Interviewer: The target is a DUF2190 family protein from Eubacteriales.

Target sequence: MAKATFIQEGKIINFTAQKEIAYNDIVPIGNCVGVAAESIRVGSTGGVRMTGVYEMPAAAETMDVGDTLYWDNDNNYVTKTKGELTCIAGIAVSKKAGSGAGTVYCRIG

Starting nanobody, numbered sequentially along the chain: EVQLVESGGGVVQPGGSLRLSCVASRIDLRYNSMAWYRQTPGNQRDWLATIDVNGDTNYADSVKGRFTVSRDNAKNTVYLQMNSLRPEDTALYYCRDRNTNYWGQGTLVTVSS

Predicted complex (target, then binder):
């Protein structure tokens, strides 16, 4: 008998900040991430994007389209190495050479 | 303003047990992954255990089988049950909110005769 009620499209959600958030910050939300659609003060509610492809800072690792990427909230980059990390950023949708730091296109959601 | 407060540390004999608590205020832990670390003087903080929002756990090899992390979201609290304690477990123990990177102040555990 469980039913669902439509509320909204869900590409952007309302998120109450637990820490100060700047526009375009990659924001850990449970075991996933969003991308801030606006600056959000601690305790305030603002929009966080839950879908899309974003250019993100990336660890010095080779990345290929389809690789699972984890968000490293200490080093502020995405990585293929899970280790102690709990947030999945998404999947790589571009290639990245492994010879240095750089960026990768990551589809979140 | 946001505080994570560890407690439950103390002095125990080798082979003994302790349960550490980490109580949060001004932040709701229900939606955040939490982790435990420890630190000895002159060394980096070592990751020990993580519990995610679904209650799934992961442990460092050095404590697997001896330590258990758990959470009680109704009490906004995370626990670390430490069994079969050894002298090398002597350290300052910290809890951490992995989503916000807030740290507690630590609780001292000393394992000695």
């Amino acid at each position: 008998m469980a039913k669902a009620t439509f509320i909204q499209e869900g590409k952007i959600i309302n998120f109450t900040a637990q820490k100060e958030i700047a526009y375009n910050d990659i924001v850990p939300i449970g075991n996933c991430v969003g991308v801030a659609a606006e600056s959000i003060r601690v305790g305030s509610t603002g929009g966080v994007r839950m879908t899309g492809v974003y250019e993100m800072p990336a660890a010095a690792e080779t990345m290929d389209v389809g690789d699972t990427l984890y968000w490293d909230n200490d080093n502020n980059y995405v990585t293929k190495t899970k280790g102690e990390l709990t947030c999945i950023a998404g999947i790589a949708v571009s290639k990245k050479a492994g010879s240095g730091a750089g960026t990768v296109y990551c589809r979140i959601g | 303003e946001v505080q994570l407060v560890e407690s439950g540390g103390g002095v125990v004999q080798p082979g003994g047990s302790l349960r550490l608590s980490c109580v949060a205020s001004r932040i709701d832990l229900r939606y955040n992954s939490m982790a435990w670390y420890r630190q000895t003087p002159g060394n980096q903080r070592d990751w020990l255990a993580t519990i995610d929002v679904n209650g799934d756990t992961n442990y460092a090899d050095s404590v697997k089988g001896r330590f258990t992390v758990s959470r009680d979201n109704a009490k906004n609290t995370v626990y670390l049950q430490m069994n079969s304690l050894r002298p090398e477990d002597t350290a300052l123990y910290y809890c951490r909110d992995r989503n916000t990177n807030y740290w507690g102040q630590g609780t001292l555990v000393t394992v000695s005769s």

All structures and effects on binding here are computed predictions, not laboratory measurements.

Does predicted binding get better or worse with the first candidate, Val53Ile+Thr100Leu?

Designer: Better, so it becomes the best design so far. In CDR2, Ile53 extends valine's packing on target Gly30 to Asn31. In CDR3, Leu100 keeps threonine's packing on target Gln18 and backbone hydrogen bond to Lys19. The binder's Arg96 gains a salt bridge to target Glu84, while CDR1 loses contacts with Gln18. Larger nonpolar side chains may fit better, but neither swap can take sole credit.

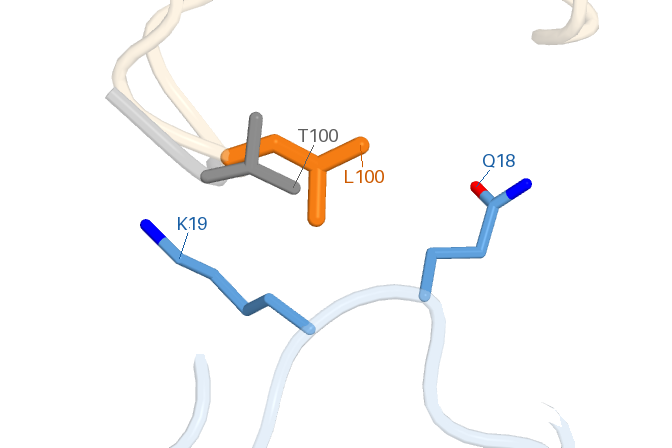
Thr100Leu beside target Gln18 and Lys19, with the old side chain gray, the new one orange and target residues blue. These views use one predicted model apiece and draw its polar contacts as dashes; the text goes by what most predictions agree on, which may be fewer bonds.

Interviewer: Is the predicted effect of Asp52Pro on affinity positive, negative or null?

Designer: Strongly negative. Asp52 in CDR2 hydrogen-bonds to target Asn31 and packs against Asn31 and Thr86. Proline cannot make that bond and may distort the loop, but its predicted placement is too uncertain to interpret.

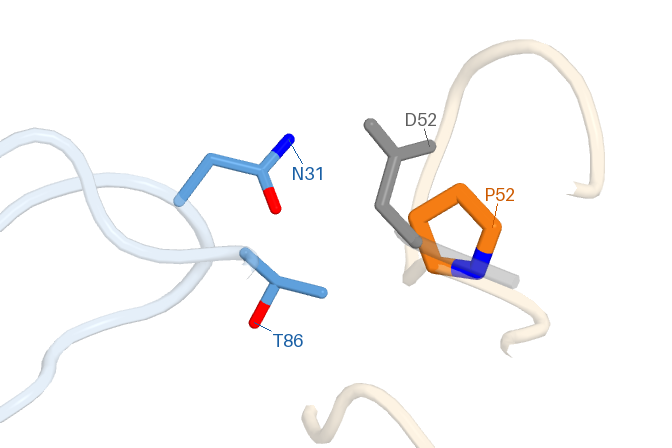
Asp52Pro with target Asn31 and Thr86.

Interviewer: Is Arg30Glu+Asn54Leu expected to enhance binding?

Designer: No, to reduce it. The binder's position 30, in CDR1, makes no lasting contact either way, and position 54, in CDR2, only grazes target Asn31. The contacts don't explain the loss.

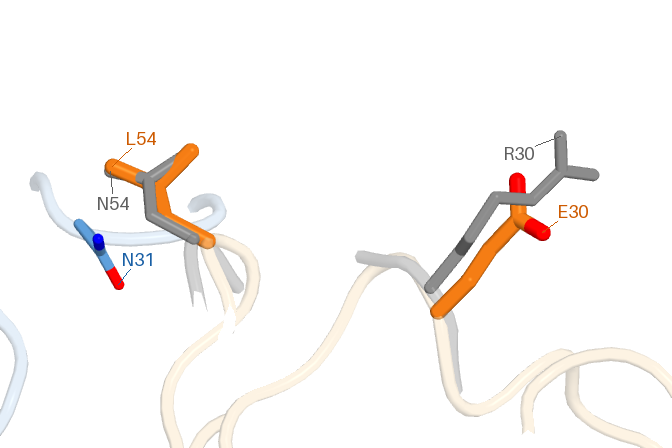
Asn54Leu and Arg30Glu, shown with target Asn31.

Interviewer: Would Arg26Gln+Arg98Tyr be a step backward?

Designer: Yes, predicted binding worsens sharply. Arg98 in CDR3 forms salt bridges with target Asp74 and Glu84. Tyrosine hydrogen-bonds to the backbone of target Trp71 and Asn73 and packs on Leu85, but has no charge to offer the acids. That is the likelier cause, since position 26 in CDR1 just brushes target Gln18 either way.

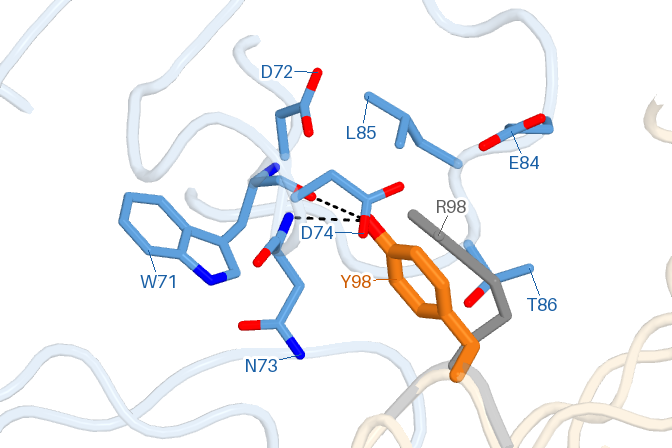
Arg98Tyr among target Trp71, Asn73, Asp74, Glu84 and Leu85.

Interviewer: After Arg96Tyr+Asn101Ser, is the binder predicted to attach better?

Designer: No, far less well. Both sit in CDR3. Ser101 gains a hydrogen bond to target Asn73, but Tyr96 trades salt bridges with Asp74 and Glu84 for a hydrogen bond and packing on Asp74 alone. The binder's framework Tyr37 also lets go of Glu84. Again, lost positive charge may be responsible.

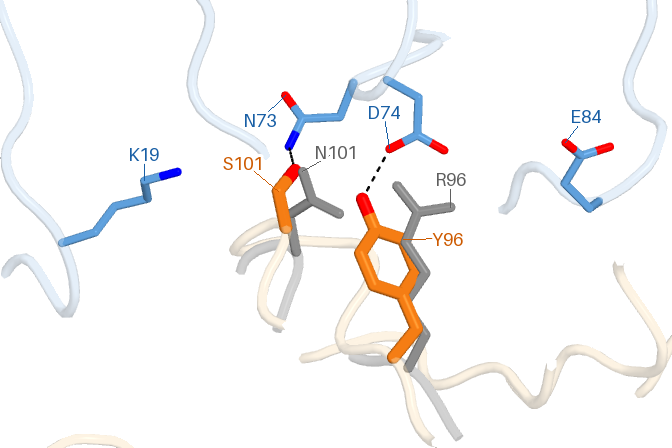
Arg96Tyr and Asn101Ser near target Asn73, Asp74 and Glu84.

Interviewer: Does modelled binding get better or worse with Asn32Tyr?

Designer: Most likely neither, so it isn't kept. This CDR1 asparagine has no stable partner, and tyrosine only skims target Gln18. The binder's Tyr102 gains packing on target Lys19, to no evident benefit.

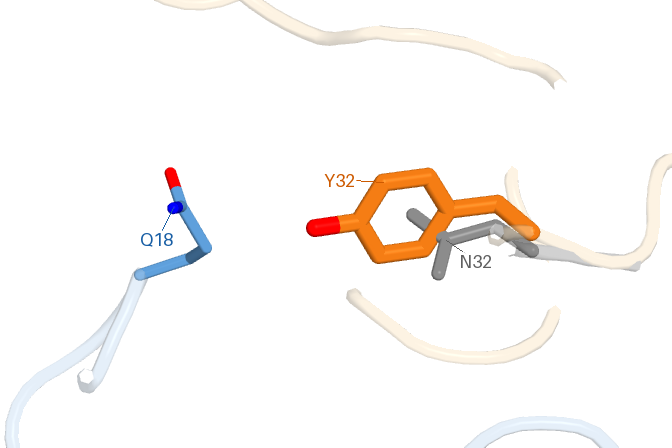
Asn32Tyr near target Gln18.

Interviewer: What is the computed effect of Ile27Val+Asp52Asn on affinity?

Designer: Strongly negative. Position 27 in CDR1 stays marginal, near target Gln18. Asn52 still packs on target Asn31 but loses aspartate's hydrogen bond there and its contact with Thr86. The binder's Ser33, Thr50 and Arg98 also lose bonds. Aspartate may organize this patch in a way its neutral counterpart cannot, though the swaps aren't separated.

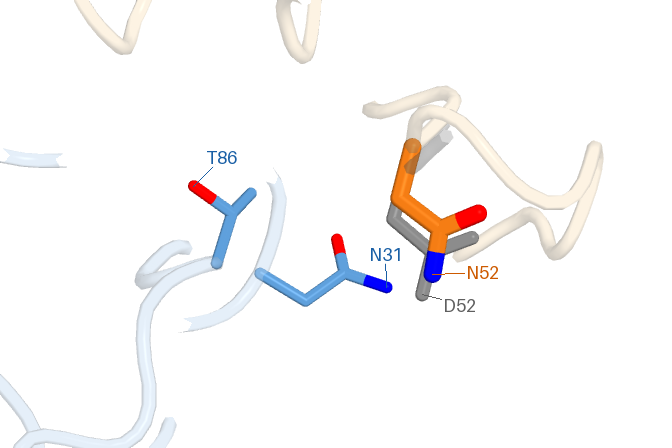
Asp52Asn with target Asn31 and Thr86.

Interviewer: Does Ser33Pro enhance predicted binding?

Designer: Yes, and it joins the best design so far. Serine in CDR1 hydrogen-bonds to target Asn31 and Thr86. Proline gives up both bonds, keeps the packing on Thr86 and adds Gly30, while the binder's Tyr102 settles against target Lys19. A snug ring that may also stiffen the loop seems worth more here than a hydroxyl.

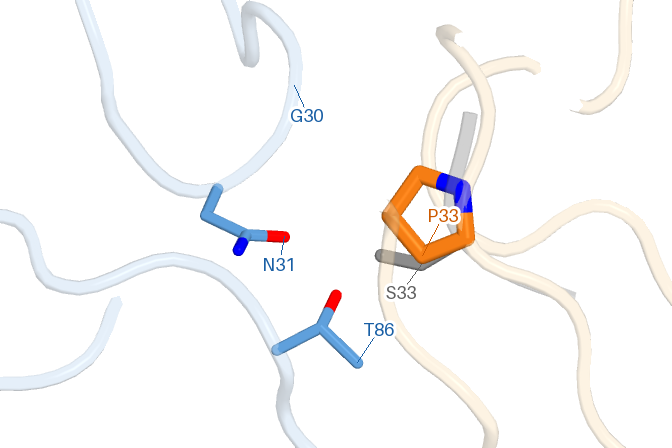
Ser33Pro beside target Gly30, Asn31 and Thr86.

Interviewer: Would Ile53Tyr be a step backward?

Designer: Yes, predicted binding worsens. Tyrosine keeps isoleucine's packing on target Gly30 and Asn31 and its backbone bond to Asn31, but the binder's Pro33 loses Gly30. The bulky ring may disturb its neighbor's fit.

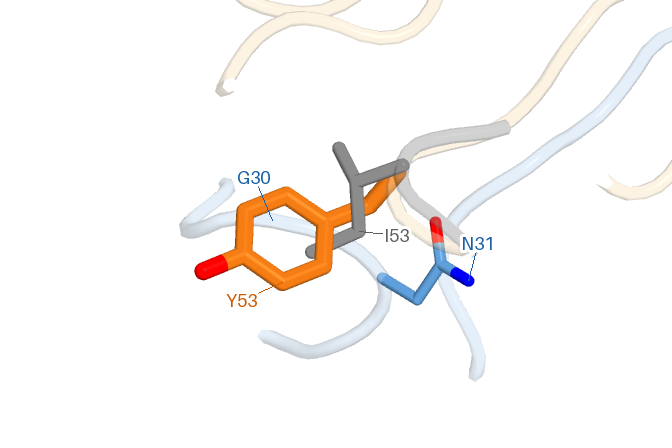
Ile53Tyr against target Gly30 and Asn31.

Interviewer: With Asn54His+Asn99Leu, should the binder attach better?

Designer: No, far less well in the prediction. His54 remains at the fringe of target Asn31. In CDR3, Leu99 still packs on target Pro28 but cannot make asparagine's hydrogen bond to the Gly30 backbone. The binder's Pro33, Thr50 and Tyr102 lose packing too, suggesting that bond helps seat the binder.

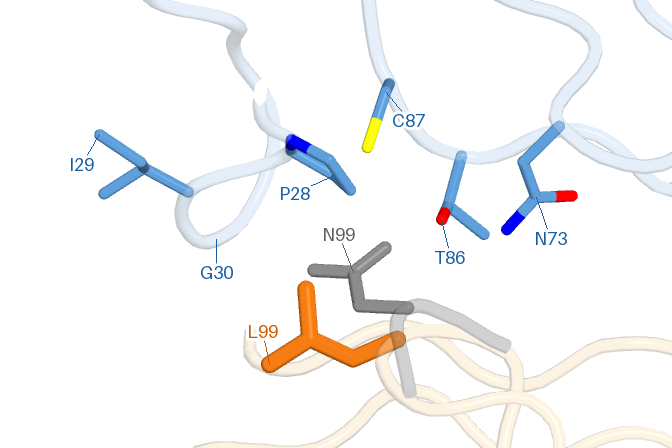
Asn99Leu near target Pro28, Ile29 and Gly30.

Interviewer: Is predicted binding better or worse with Arg98Asn?

Designer: Worse. The backbone bond to target Asn73 survives, but both salt bridges go, and the binder's Arg96 loses its bridge to target Glu84. This lone swap supports the idea that position 98 needs length and positive charge.

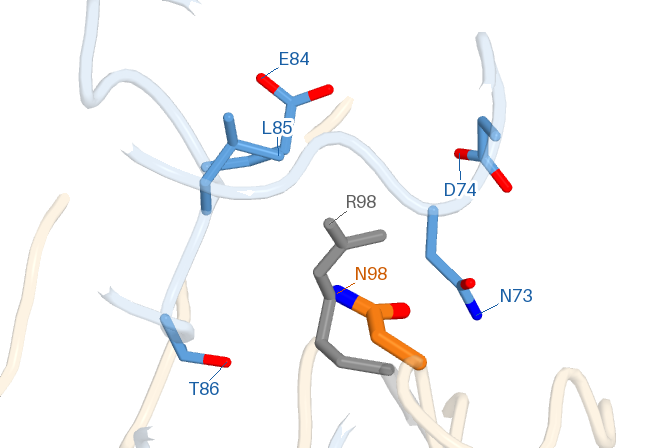
Arg98Asn with target Asn73, Asp74 and Glu84.

Interviewer: Is the expected effect of Asn54Leu alone positive, negative or null?

Designer: Essentially null, and it isn't kept. Either side chain scarcely reaches target Asn31. That points to Arg30Glu in the earlier pair, although that candidate lacked Pro33.

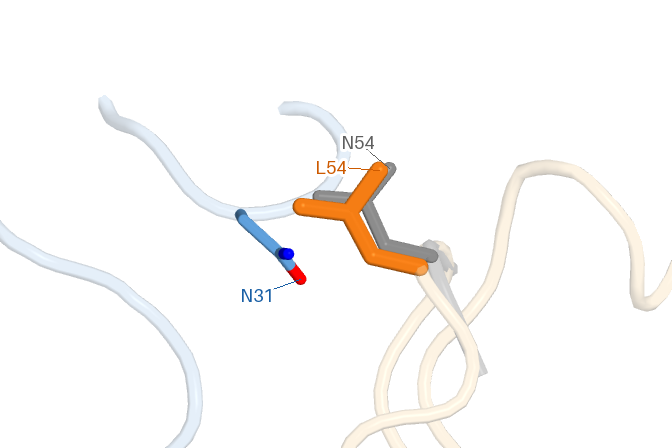
Asn54Leu near target Asn31.

Interviewer: Does Tyr31Met+Asn58Leu enhance modelled binding?

Designer: No, it reduces it. In CDR1, Met31 packs on target Ile29, where tyrosine only grazed Gly30. In CDR2, Leu58 replaces a hydrogen bond to the target's Gly83 backbone with packing on Glu84, and the binder's Tyr37 loses its hold on that glutamate. The new packing apparently doesn't repay the lost polar contacts.

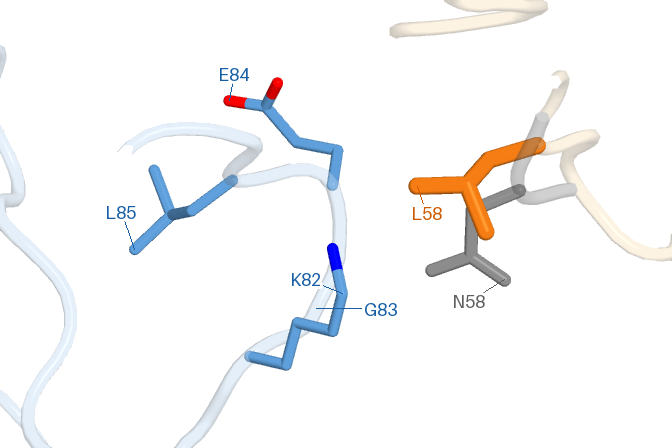
Asn58Leu beside target Gly83 and Glu84.

Interviewer: Would Arg26Gly+Thr50Phe set the binder back?

Designer: Yes, predicted binding worsens. Gly26 gains a backbone bond to target Gln18. In CDR2, Phe50 packs on target Glu84 and Thr86 but lacks threonine's hydrogen bond to the Glu84 backbone. The binder's Arg96 loses its bridge to Glu84, and its Asp52 loses Thr86, so the ring may crowd this patch.

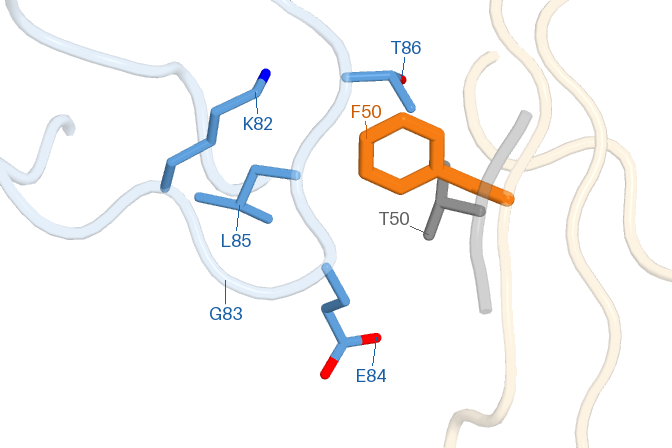
Thr50Phe against target Glu84 and Thr86.

Interviewer: After Tyr31Phe+Asn99Lys, is attachment predicted to improve?

Designer: No, it falls steeply. The binder's Phe31 finds no consistent partner. Lys99 loses the bond to target Gly30 and hardly meets Pro28, while the binder's Asp52 loses its bond to target Asn31. As with leucine, the missing asparagine is the suspect, though neither replacement comes alone.

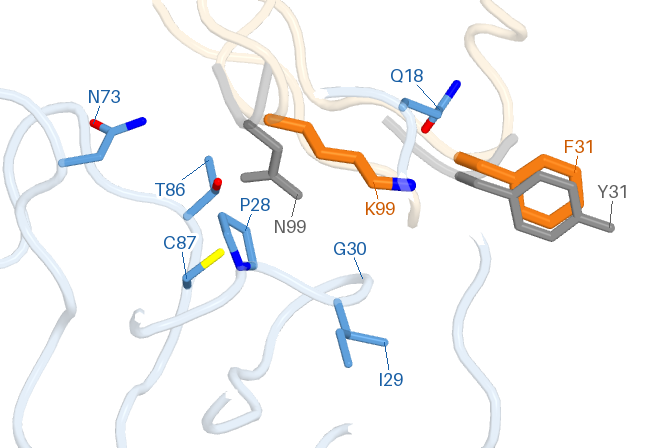
Asn99Lys and Tyr31Phe, shown with target Gln18, Pro28 and Gly30.

Interviewer: Does computed binding get better or worse with Ile27Ser+Pro33Thr?

Designer: Much worse. Position 27 still only brushes target Gln18. Thr33 hydrogen-bonds to target Thr86 but gives up proline's packing on Gly30, and the binder's Thr50 loses both its contacts. This fits a preference for proline over a hydroxyl, though Ser27 may contribute.

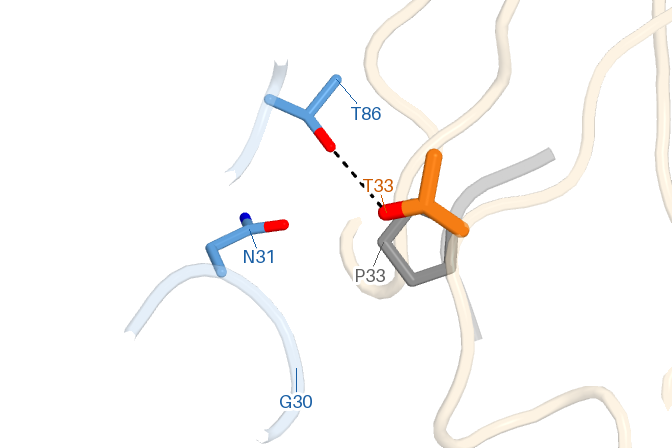
Pro33Thr beside target Gly30 and Thr86.

Interviewer: What is the predicted effect of Arg96Thr on affinity?

Designer: Strongly negative. Short, neutral threonine holds neither target Asp74 nor Glu84, and the binder's Arg98 loses its own bridge to Glu84. The two arginines seem to support each other.

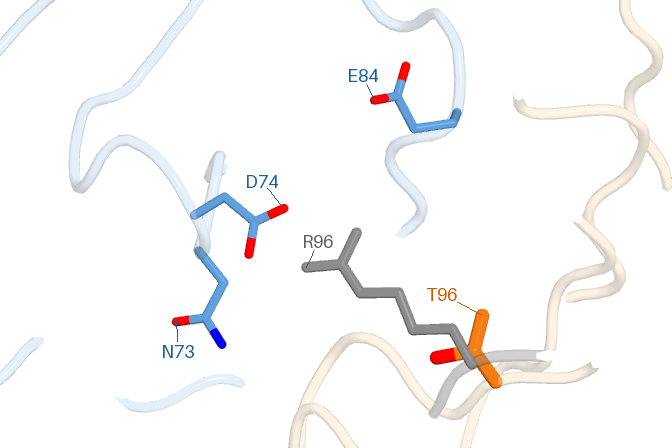
Arg96Thr with target Asn73, Asp74 and Glu84.

Interviewer: Is Asp52Gln expected to enhance binding?

Designer: No, to reduce it. The longer glutamine bonds to the target's Thr86 backbone but leaves Asn31. The binder's Arg98 loses both salt bridges, and its Arg96 the one to target Glu84. As with asparagine, replacing aspartate appears to unsettle contacts beyond its own.

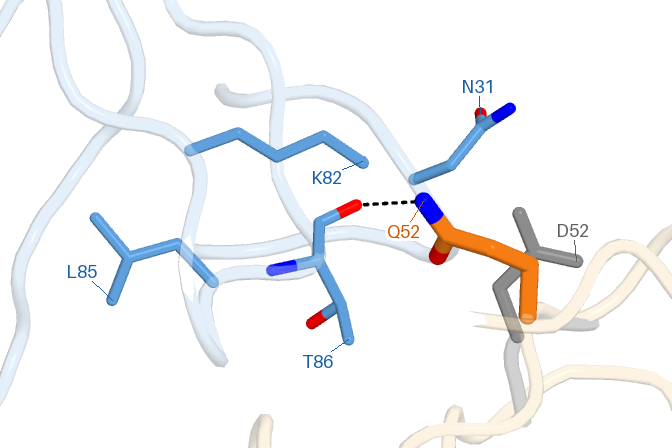
Asp52Gln near target Asn31 and Thr86.

Interviewer: Which design comes out best overall?

Designer: The one carrying Ser33Pro+Val53Ile+Thr100Leu. It is predicted to bind far better than the start, with a confidently modelled interface.

Final sequence: EVQLVESGGGVVQPGGSLRLSCVASRIDLRYNPMAWYRQTPGNQRDWLATIDINGDTNYADSVKGRFTVSRDNAKNTVYLQMNSLRPEDTALYYCRDRNLNYWGQGTLVTVSS

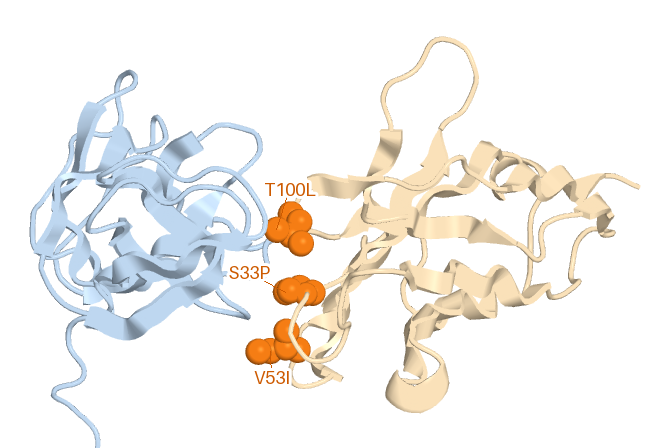
The final complex, with the target pale blue, the binder pale orange and side chains that differ from the start as orange spheres.

Interviewer: What does this target want from a binder?

Designer: The predictions favor arginines at binder positions 96 and 98, facing target Asp74 and Glu84. They favor small polar side chains with specific partners: the binder's Asp52 with target Asn31, and probably its Asn99, Thr50 and Asn58 with the backbone of target Gly30, Glu84 and Gly83, respectively. Framework Tyr37 and Trp47 also rest against target Glu84.

Around that polar core, they favor moderate nonpolar packing: binder Pro33 against target Gly30 and Thr86 and, as a pair, binder Ile53 against target Gly30 and Asn31 and binder Leu100 against target Gln18. The swaps tried alone at binder positions 32 and 54 make little predicted difference. Avoid neutralizing the arginines or Asp52, putting bulky rings at 53 and probably 50, or trading hydrogen bonds to the target's backbone for packing alone.